Edits to a nanobody against a class I fumarate hydratase subunit

The target was fumarate hydratase class I, aerobic L(+)-tartrate dehydratase beta subunit, or possibly one domain of it.

Target sequence: MQKRITTPLTNECIEDLKAGDSVLLTGYIYTARDAAHKRLVELIEKGEELPFDINGQIIYYVGPTPAKEGMPIGSAGPTTSYRMDPYTPTLLEKGLKGMIGKGKRSLEVVESMKKNRAVYFAAIGGAAALTAKCVKESELVAYEDLGAEAIRKLYVEDLPLIVVIDAEGNNYYEIGQQEYKNSIK

Starting nanobody, numbered sequentially along the chain: QVQLQESGGGLVQAGGSLRLSCAASGSTFSIVAYGWYRQAPGKEREQVAGIFRNGITYYADSVKGRFTISRDNDTVYLQMNSLKPEDTAVYYCAALDLESLEDSGEYGYWGQGTQVTVSS

Predicted starting complex, target first:
Amino acid sequence: MQKRITTPLTNECIEDLKAGDSVLLTGYIYTARDAAHKRLVELIEKGEELPFDINGQIIYYVGPTPAKEGMPIGSAGPTTSYRMDPYTPTLLEKGLKGMIGKGKRSLEVVESMKKNRAVYFAAIGGAAALTAKCVKESELVAYEDLGAEAIRKLYVEDLPLIVVIDAEGNNYYEIGQQEYKNSIK
Amino acid sequence: QVQLQESGGGLVQAGGSLRLSCAASGSTFSIVAYGWYRQAPGKEREQVAGIFRNGITYYADSVKGRFTISRDNDTVYLQMNSLKPEDTAVYYCAALDLESLEDSGEYGYWGQGTQVTVSS
Repeated sequence: MQKRITTPLTNECIEDLKAGDSVLLTGYIYTARDAAHKRLVELIEKGEELPFDINGQIIYYVGPTPAKEGMPIGSAGPTTSYRMDPYTPTLLEKGLKGMIGKGKRSLEVVESMKKNRAVYFAAIGGAAALTAKCVKESELVAYEDLGAEAIRKLYVEDLPLIVVIDAEGNNYYEIGQQEYKNSIK
Repeated sequence: QVQLQESGGGLVQAGGSLRLSCAASGSTFSIVAYGWYRQAPGKEREQVAGIFRNGITYYADSVKGRFTISRDNDTVYLQMNSLKPEDTAVYYCAALDLESLEDSGEYGYWGQGTQVTVSS
């Protein structure tokens, strides 16, 4: 089965995604790093509306550089996802369904992902120009004062991702390392 | 430790075809994706195609429909059809292992490159 996905992520799509799966994403996603996450959580704690509809959405943990003329964004690469862990369960409870980043997630985040049925992805190429070339549109949404770390809405086409943690809590970084160890004789 | 060796480059007339090969050796079990990149003089290196371990492929817009990436065990191929002068570049094979995926997402292993020249 070819794994092409779009946003907002549906429950059917999420339940079909398994740790280690490769997918191509076409659709809208949002950028936010730790400062933006803190502000989103503060709004939620005050009972105030978020600056975008978070239901079924994916947050990409990046602060892209300013776009060159004729480009939607400049270079984009993720920060270490662990920095967002303190805020992540709150956002998952509000309907966030996907996250794109690098590195590990805390046990608390994984448990929240299982409860709320969410998926964590890694992007191929990191900060590479391929990620920027997959981005076709960019719109400032919130927190312009954060500059590169403002929340932006991106339209991406065929963004290559690997499912790192699925909605059952299976972790590809752990499974893959186990398979490698088992292959050594 | 993974080593990548490209071959198959050369001079070809516009409209022609070439097939590039990349032989991977070493600890290849941990490789989650391979890619072909190119760099023309005075330009930034760009990915033209990639292939995941599960066989899913992806392409840059500029080569869709003309280039095909494939893999047979530890050999990765790039079939380049309907070549244009703007395809002239050094082509590099790259590999992404599980550790690099977690750490940065960036390709960690690179070949030395093979020259492709498309004459008009």

Nothing was measured, and every structure and outcome described here was a computed prediction.

The first trial put tryptophan in place of Gly105 in the binder's CDR3. Predicted binding was judged far worse than that of the starting design. The glycine had made backbone hydrogen bonds with the backbone of target Gly125 and Gly126, whereas the variant could not be placed reliably. Such a close approach of two main chains probably left no room for a bulky ring.

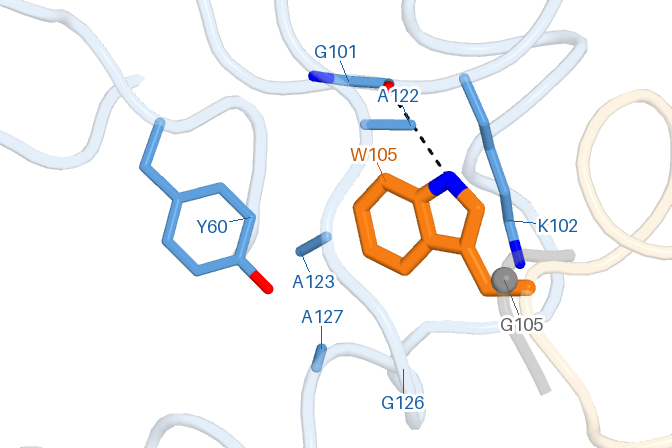
Tryptophan (orange) in place of binder Gly105 (gray), with target residues including Lys102, Ala123 and Gly126 in blue. Here and below, any dashes link polar atoms that lie close in one sampled model; a bond that most other predictions lack is treated as absent in the text.

With leucine in place of Ser30 in CDR1, the complex was predicted to form more readily. Serine had made no lasting contact, but leucine rested against target Tyr180, plausibly extending the nonpolar contact with that helix. This variant became the current lead.

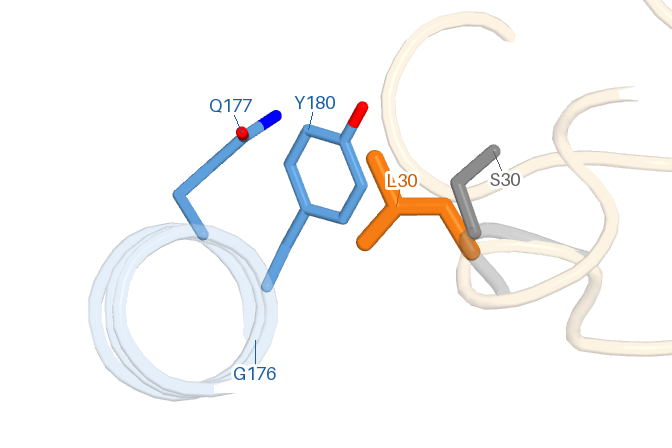
Leucine in place of Ser30, with target Gly176, Gln177 and Tyr180.

Isoleucine in place of Leu101 in CDR3 greatly loosened the modelled grip. Leucine had touched target Ala122, Ile162 and Tyr173, while isoleucine kept only Ile162, and the salt bridge from binder Glu102 to target Lys104 disappeared. The two isomers are similarly hydrophobic, so branching nearer the backbone probably spoiled the fit.

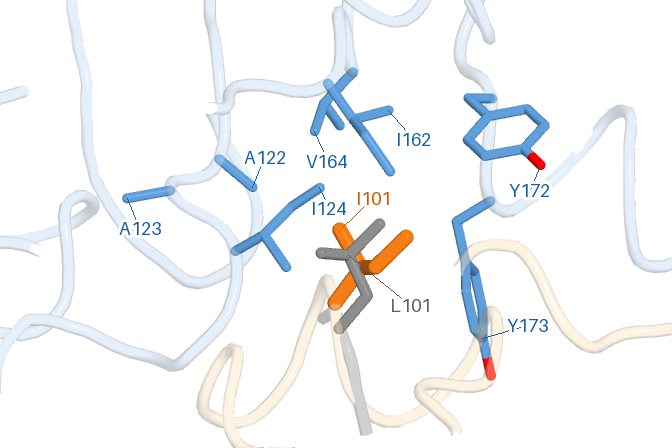
Isoleucine in place of Leu101, with target Ala122, Ile162 and Tyr173.

With tyrosine in place of Leu101, the target was expected to be bound far worse than by the current lead. Leucine's packing gave way to an uncertain arrangement of the two proteins. The space by target Ala122 and Ile162 may have been too small for a phenol ring.

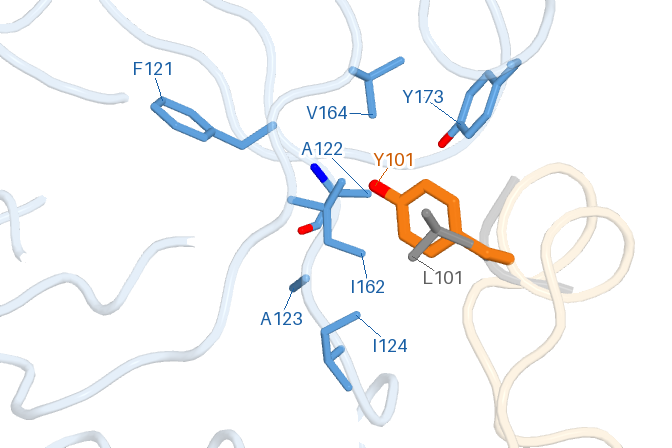
Tyrosine in place of Leu101, overlaid on the earlier design's pose, with target Ala122, Ile162 and Tyr173.

A variant with histidine in place of Phe29 in CDR1 and asparagine in place of Leu96 in CDR3 performed far worse in prediction than the current lead. Phe29 had lain against target Glu179, Tyr180 and Ser183, but histidine retained only Tyr180. Asparagine lost leucine's contact with target Ile124, and the binder sat differently. Both edits made a hydrophobic contact more polar, though neither could be blamed alone.

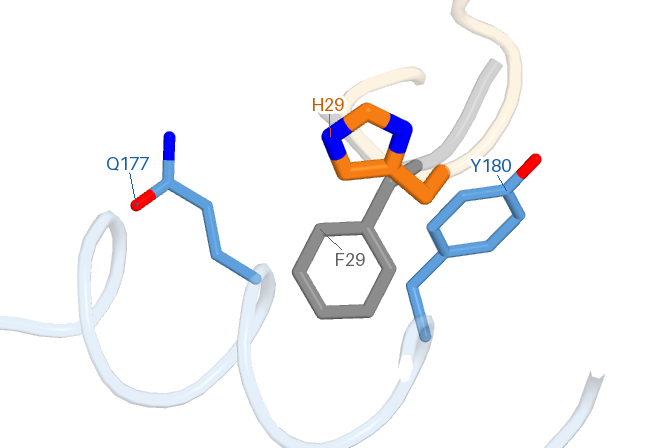
Histidine in place of Phe29, with the old binder overlaid on the new pose beside target Gln177 and Tyr180.

Computed affinity with phenylalanine in place of Arg53 in CDR2 turned out much lower. Arginine had only grazed target Tyr172 in the current lead, yet the variant had no dependable binding position. So small a contact did not explain so large a loss.

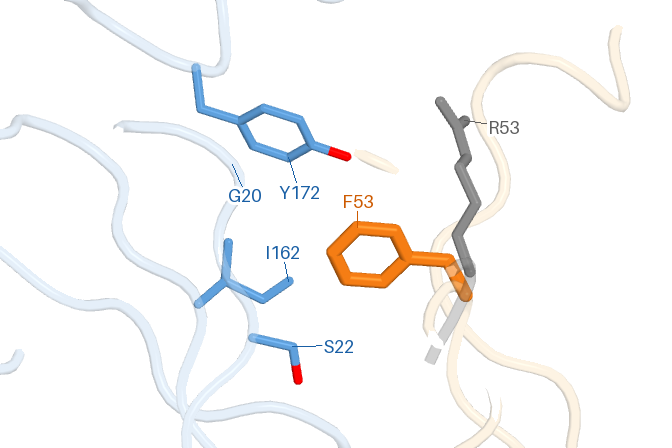
Phenylalanine in place of Arg53, with target Ser22, Ile162 and Tyr172.

Phenylalanine in place of Leu101 was compared with the current lead, and its predicted binding was judged far worse. No trustworthy complex emerged to replace leucine's fit against target Ala122, Ile162 and Tyr173. Since phenylalanine lacks tyrosine's hydroxyl, and isoleucine had also failed, shape seemed the likeliest constraint.

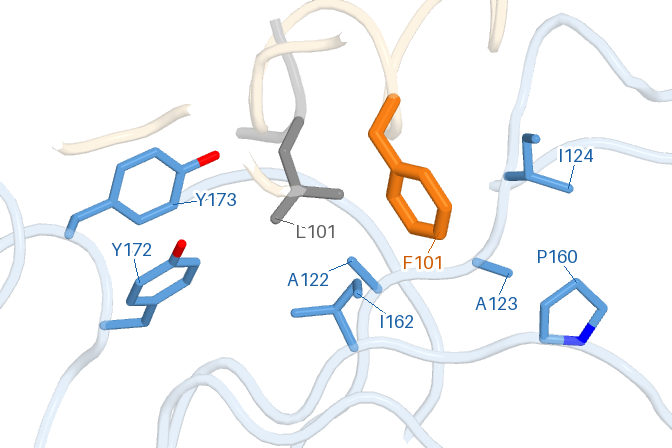
Phenylalanine in place of Leu101, with target Ala122, Ile162 and Tyr173.

With leucine in place of Ile56 in CDR2, the modelled complex formed more readily. Leucine kept contact with target Gln2, Ser22 and Leu24, gave up Met1 and Lys3, and gained Val23. It may have fitted this strand better, although binder Glu44 lost its salt bridge to target Lys68. The edit joined Leu30 in the current lead.

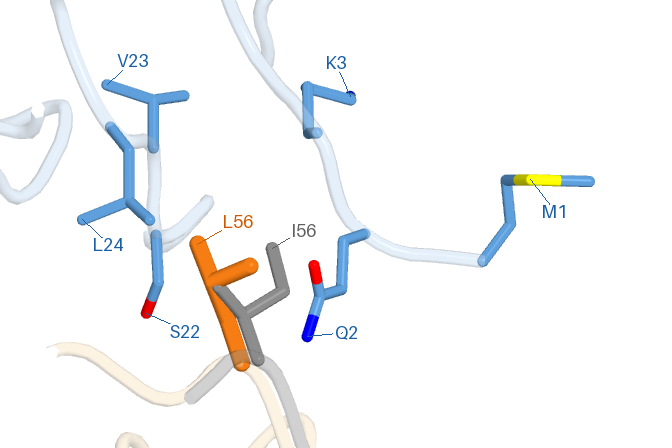
Leucine in place of Ile56, with target Gln2, Ser22, Val23 and Leu24.

Phenylalanine in place of Leu30 loosened the predicted grip. The ring kept leucine's contact with target Tyr180 and also reached Gln177. Touching more of the helix thus brought no benefit, and the contacts left the decline unexplained.

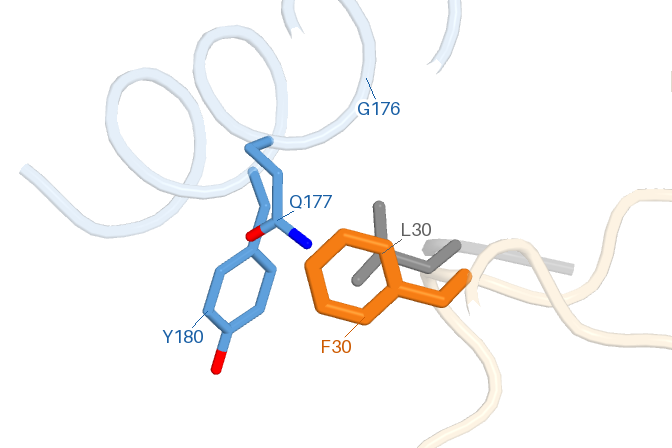
Phenylalanine in place of Leu30, with target Gly176, Gln177 and Tyr180.

With histidine in place of Tyr58 in CDR2, the target was expected to be bound about as well as by the current lead. Both rings lay against target Leu24 and Pro160, suggesting that either flat side chain could cover this patch. The current lead kept its tyrosine.

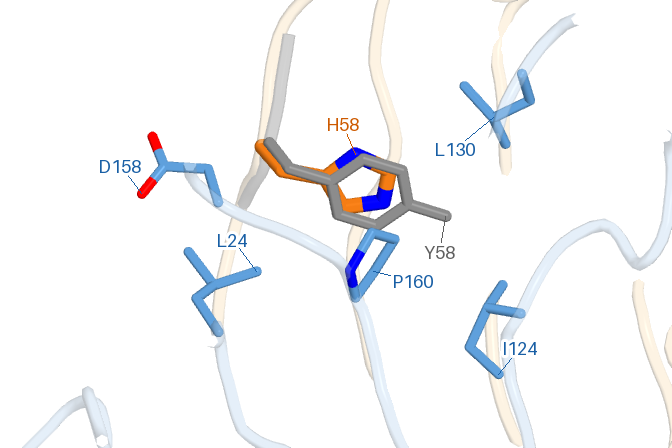
Histidine in place of Tyr58, with target Leu24, Leu130 and Pro160.

The variant with leucine in place of Glu102 in CDR3 was predicted to perform worse than the current lead. It preserved the backbone hydrogen bond to target Gly103 and the packing against Tyr173, and reached Val164, but surrendered the salt bridge with Lys104. Binder Glu46 also lost its salt bridge to target Lys133, and binder Leu101 its contact with Tyr173. The new hydrophobic contact apparently could not repay these losses.

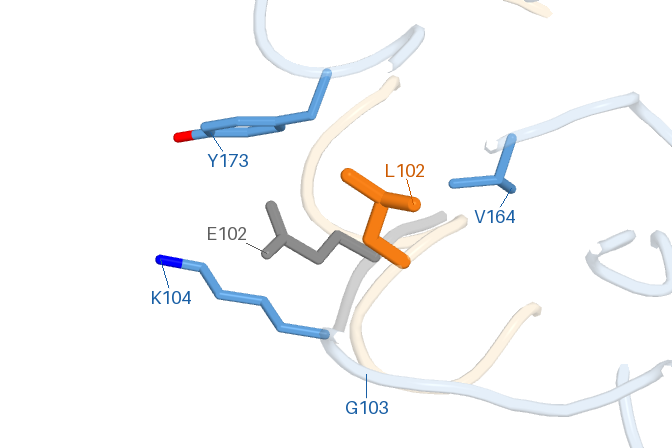
Leucine in place of Glu102, with target Gly103, Lys104, Val164 and Tyr173.

With serine in place of Phe29 and asparagine in place of Tyr107 in CDR3, computed affinity turned out much lower. Serine had no stable hold on the target helix around Tyr180, and asparagine merely brushed target Gly126, whereas tyrosine had packed against Ile124. Lost aromatic surface was a likely cause, but the share of each edit was unknown.

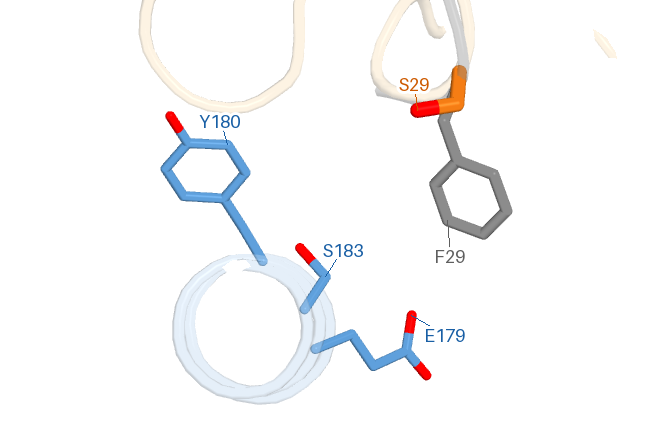
Serine in place of Phe29, with target Glu179, Tyr180 and Ser183.

The next trial combined tyrosine in place of Leu56 with phenylalanine in place of Tyr58. Predicted binding was judged better than that of the current lead. Tyr56 left target Val23 and Leu24, stayed against Gln2 and Ser22, and both touched Met1 and hydrogen-bonded to its backbone. Phe58 added target Leu130 to Leu24 and Pro160, a nonpolar patch likely to suit a ring without a hydroxyl. The backbone of binder Thr57 gained a hydrogen bond to target Gln2, while binder Phe52 lost contact with target Leu161. Both edits entered the current lead, their separate effects unresolved.

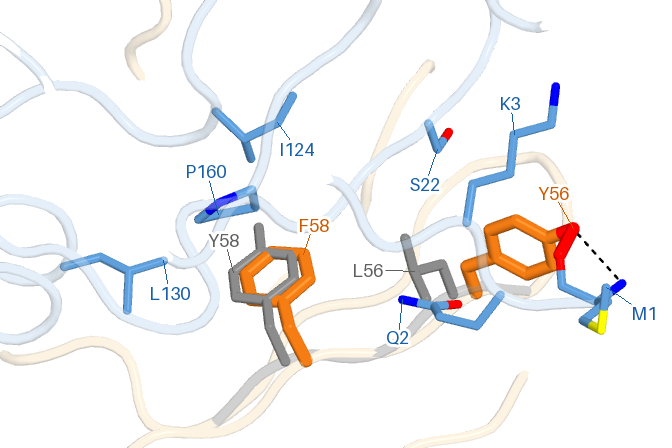
Tyrosine in place of Leu56 and phenylalanine in place of Tyr58, with target Met1, Gln2, Leu130 and Pro160.

With arginine in place of Leu98 and asparagine in place of Leu101, both in CDR3, the complex was predicted to form far less readily. Leu98 had nestled against target Tyr172, Tyr173, Gly176 and Gln177, beside the patch covered by Leu101. The variant found no convincing placement, perhaps because burying charged or polar groups there was costly, though either edit might have been responsible.

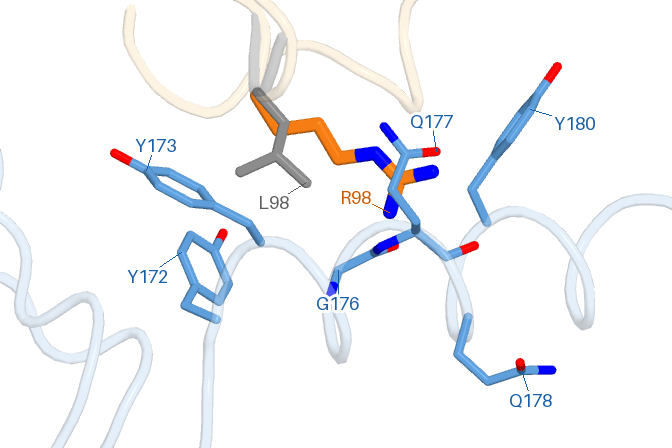
Arginine in place of Leu98, overlaid on the earlier design's pose, with target Tyr172, Tyr173, Gly176 and Gln177.

Phenylalanine in place of Leu96 sharply loosened the modelled grip. Leucine had leaned on target Ile124, and with the larger ring the binding geometry became uncertain. Hydrophobic character alone was seemingly not enough at this position.

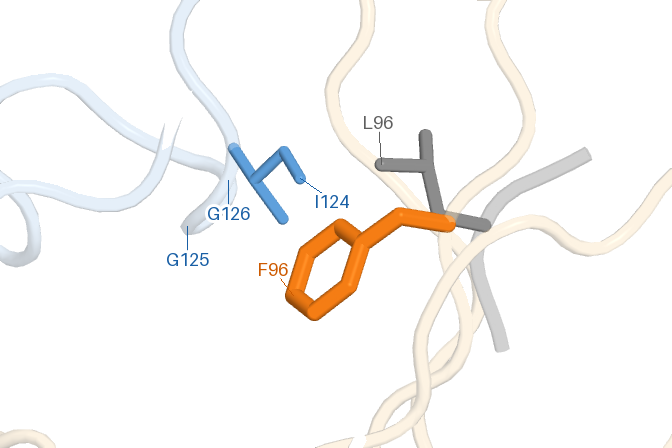
Phenylalanine in place of Leu96, with target Ile124, Gly125 and Gly126.

With glutamine in place of Phe58, the target was expected to be bound far worse than by the current lead. Glutamine hydrogen-bonded to the backbone of target Asp158 and still touched Pro160, but left Leu24 and Leu130. Binder Phe52 and Glu102 lost packing against target Ile162 and Gly103, respectively, and binder Asp61 lost its salt bridge to target Lys136. As polar histidine had been tolerated earlier, losing the ring probably mattered more than adding polarity.

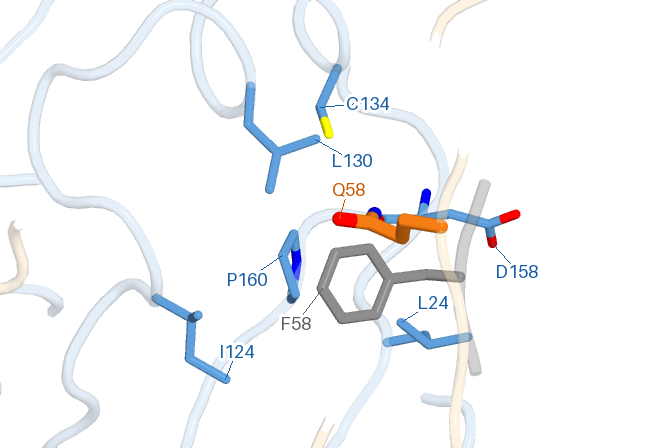
Glutamine in place of Phe58, with target Leu24, Leu130, Asp158 and Pro160.

The best design overall carried leucine in place of Ser30, tyrosine in place of Ile56 and phenylalanine in place of Tyr58. It was predicted to bind far better than the starting nanobody, with a confidently modelled interface.

Final sequence: QVQLQESGGGLVQAGGSLRLSCAASGSTFLIVAYGWYRQAPGKEREQVAGIFRNGYTFYADSVKGRFTISRDNDTVYLQMNSLKPEDTAVYYCAALDLESLEDSGEYGYWGQGTQVTVSS

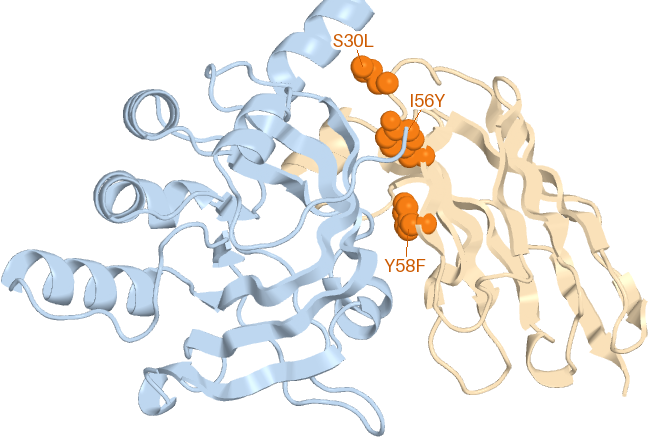
The whole final complex, with the target pale blue, the binder pale orange and the side chains of Leu30, Tyr56 and Phe58 as orange spheres.

Against this target, the predictions favored closely fitted hydrophobic side chains. In CDR3, these were Leu96 on target Ile124, Leu98 on the helix bearing Tyr172 and Tyr173, and especially Leu101 by Ala122 and Ile162. They also favored glycine at binder position 105 for backbone pairing, and glutamate at 102 opposite target Lys104. In CDR1, leucine at 30 suited target Tyr180. In CDR2, the preferred combination was tyrosine at 56 near the target's N-terminus and a ring at 58 over Leu24, Leu130 and Pro160, with binder Arg53 retained. Support for keeping binder Phe29, Leu98 and Tyr107 came only from their contacts and from paired edits.

The predictions disfavored aromatic bulk at binder positions 30, 53, 96, 101 and 105, altered branching at 101, and the exchange of broad nonpolar contacts for small or flexible polar groups, even where a new hydrogen bond appeared.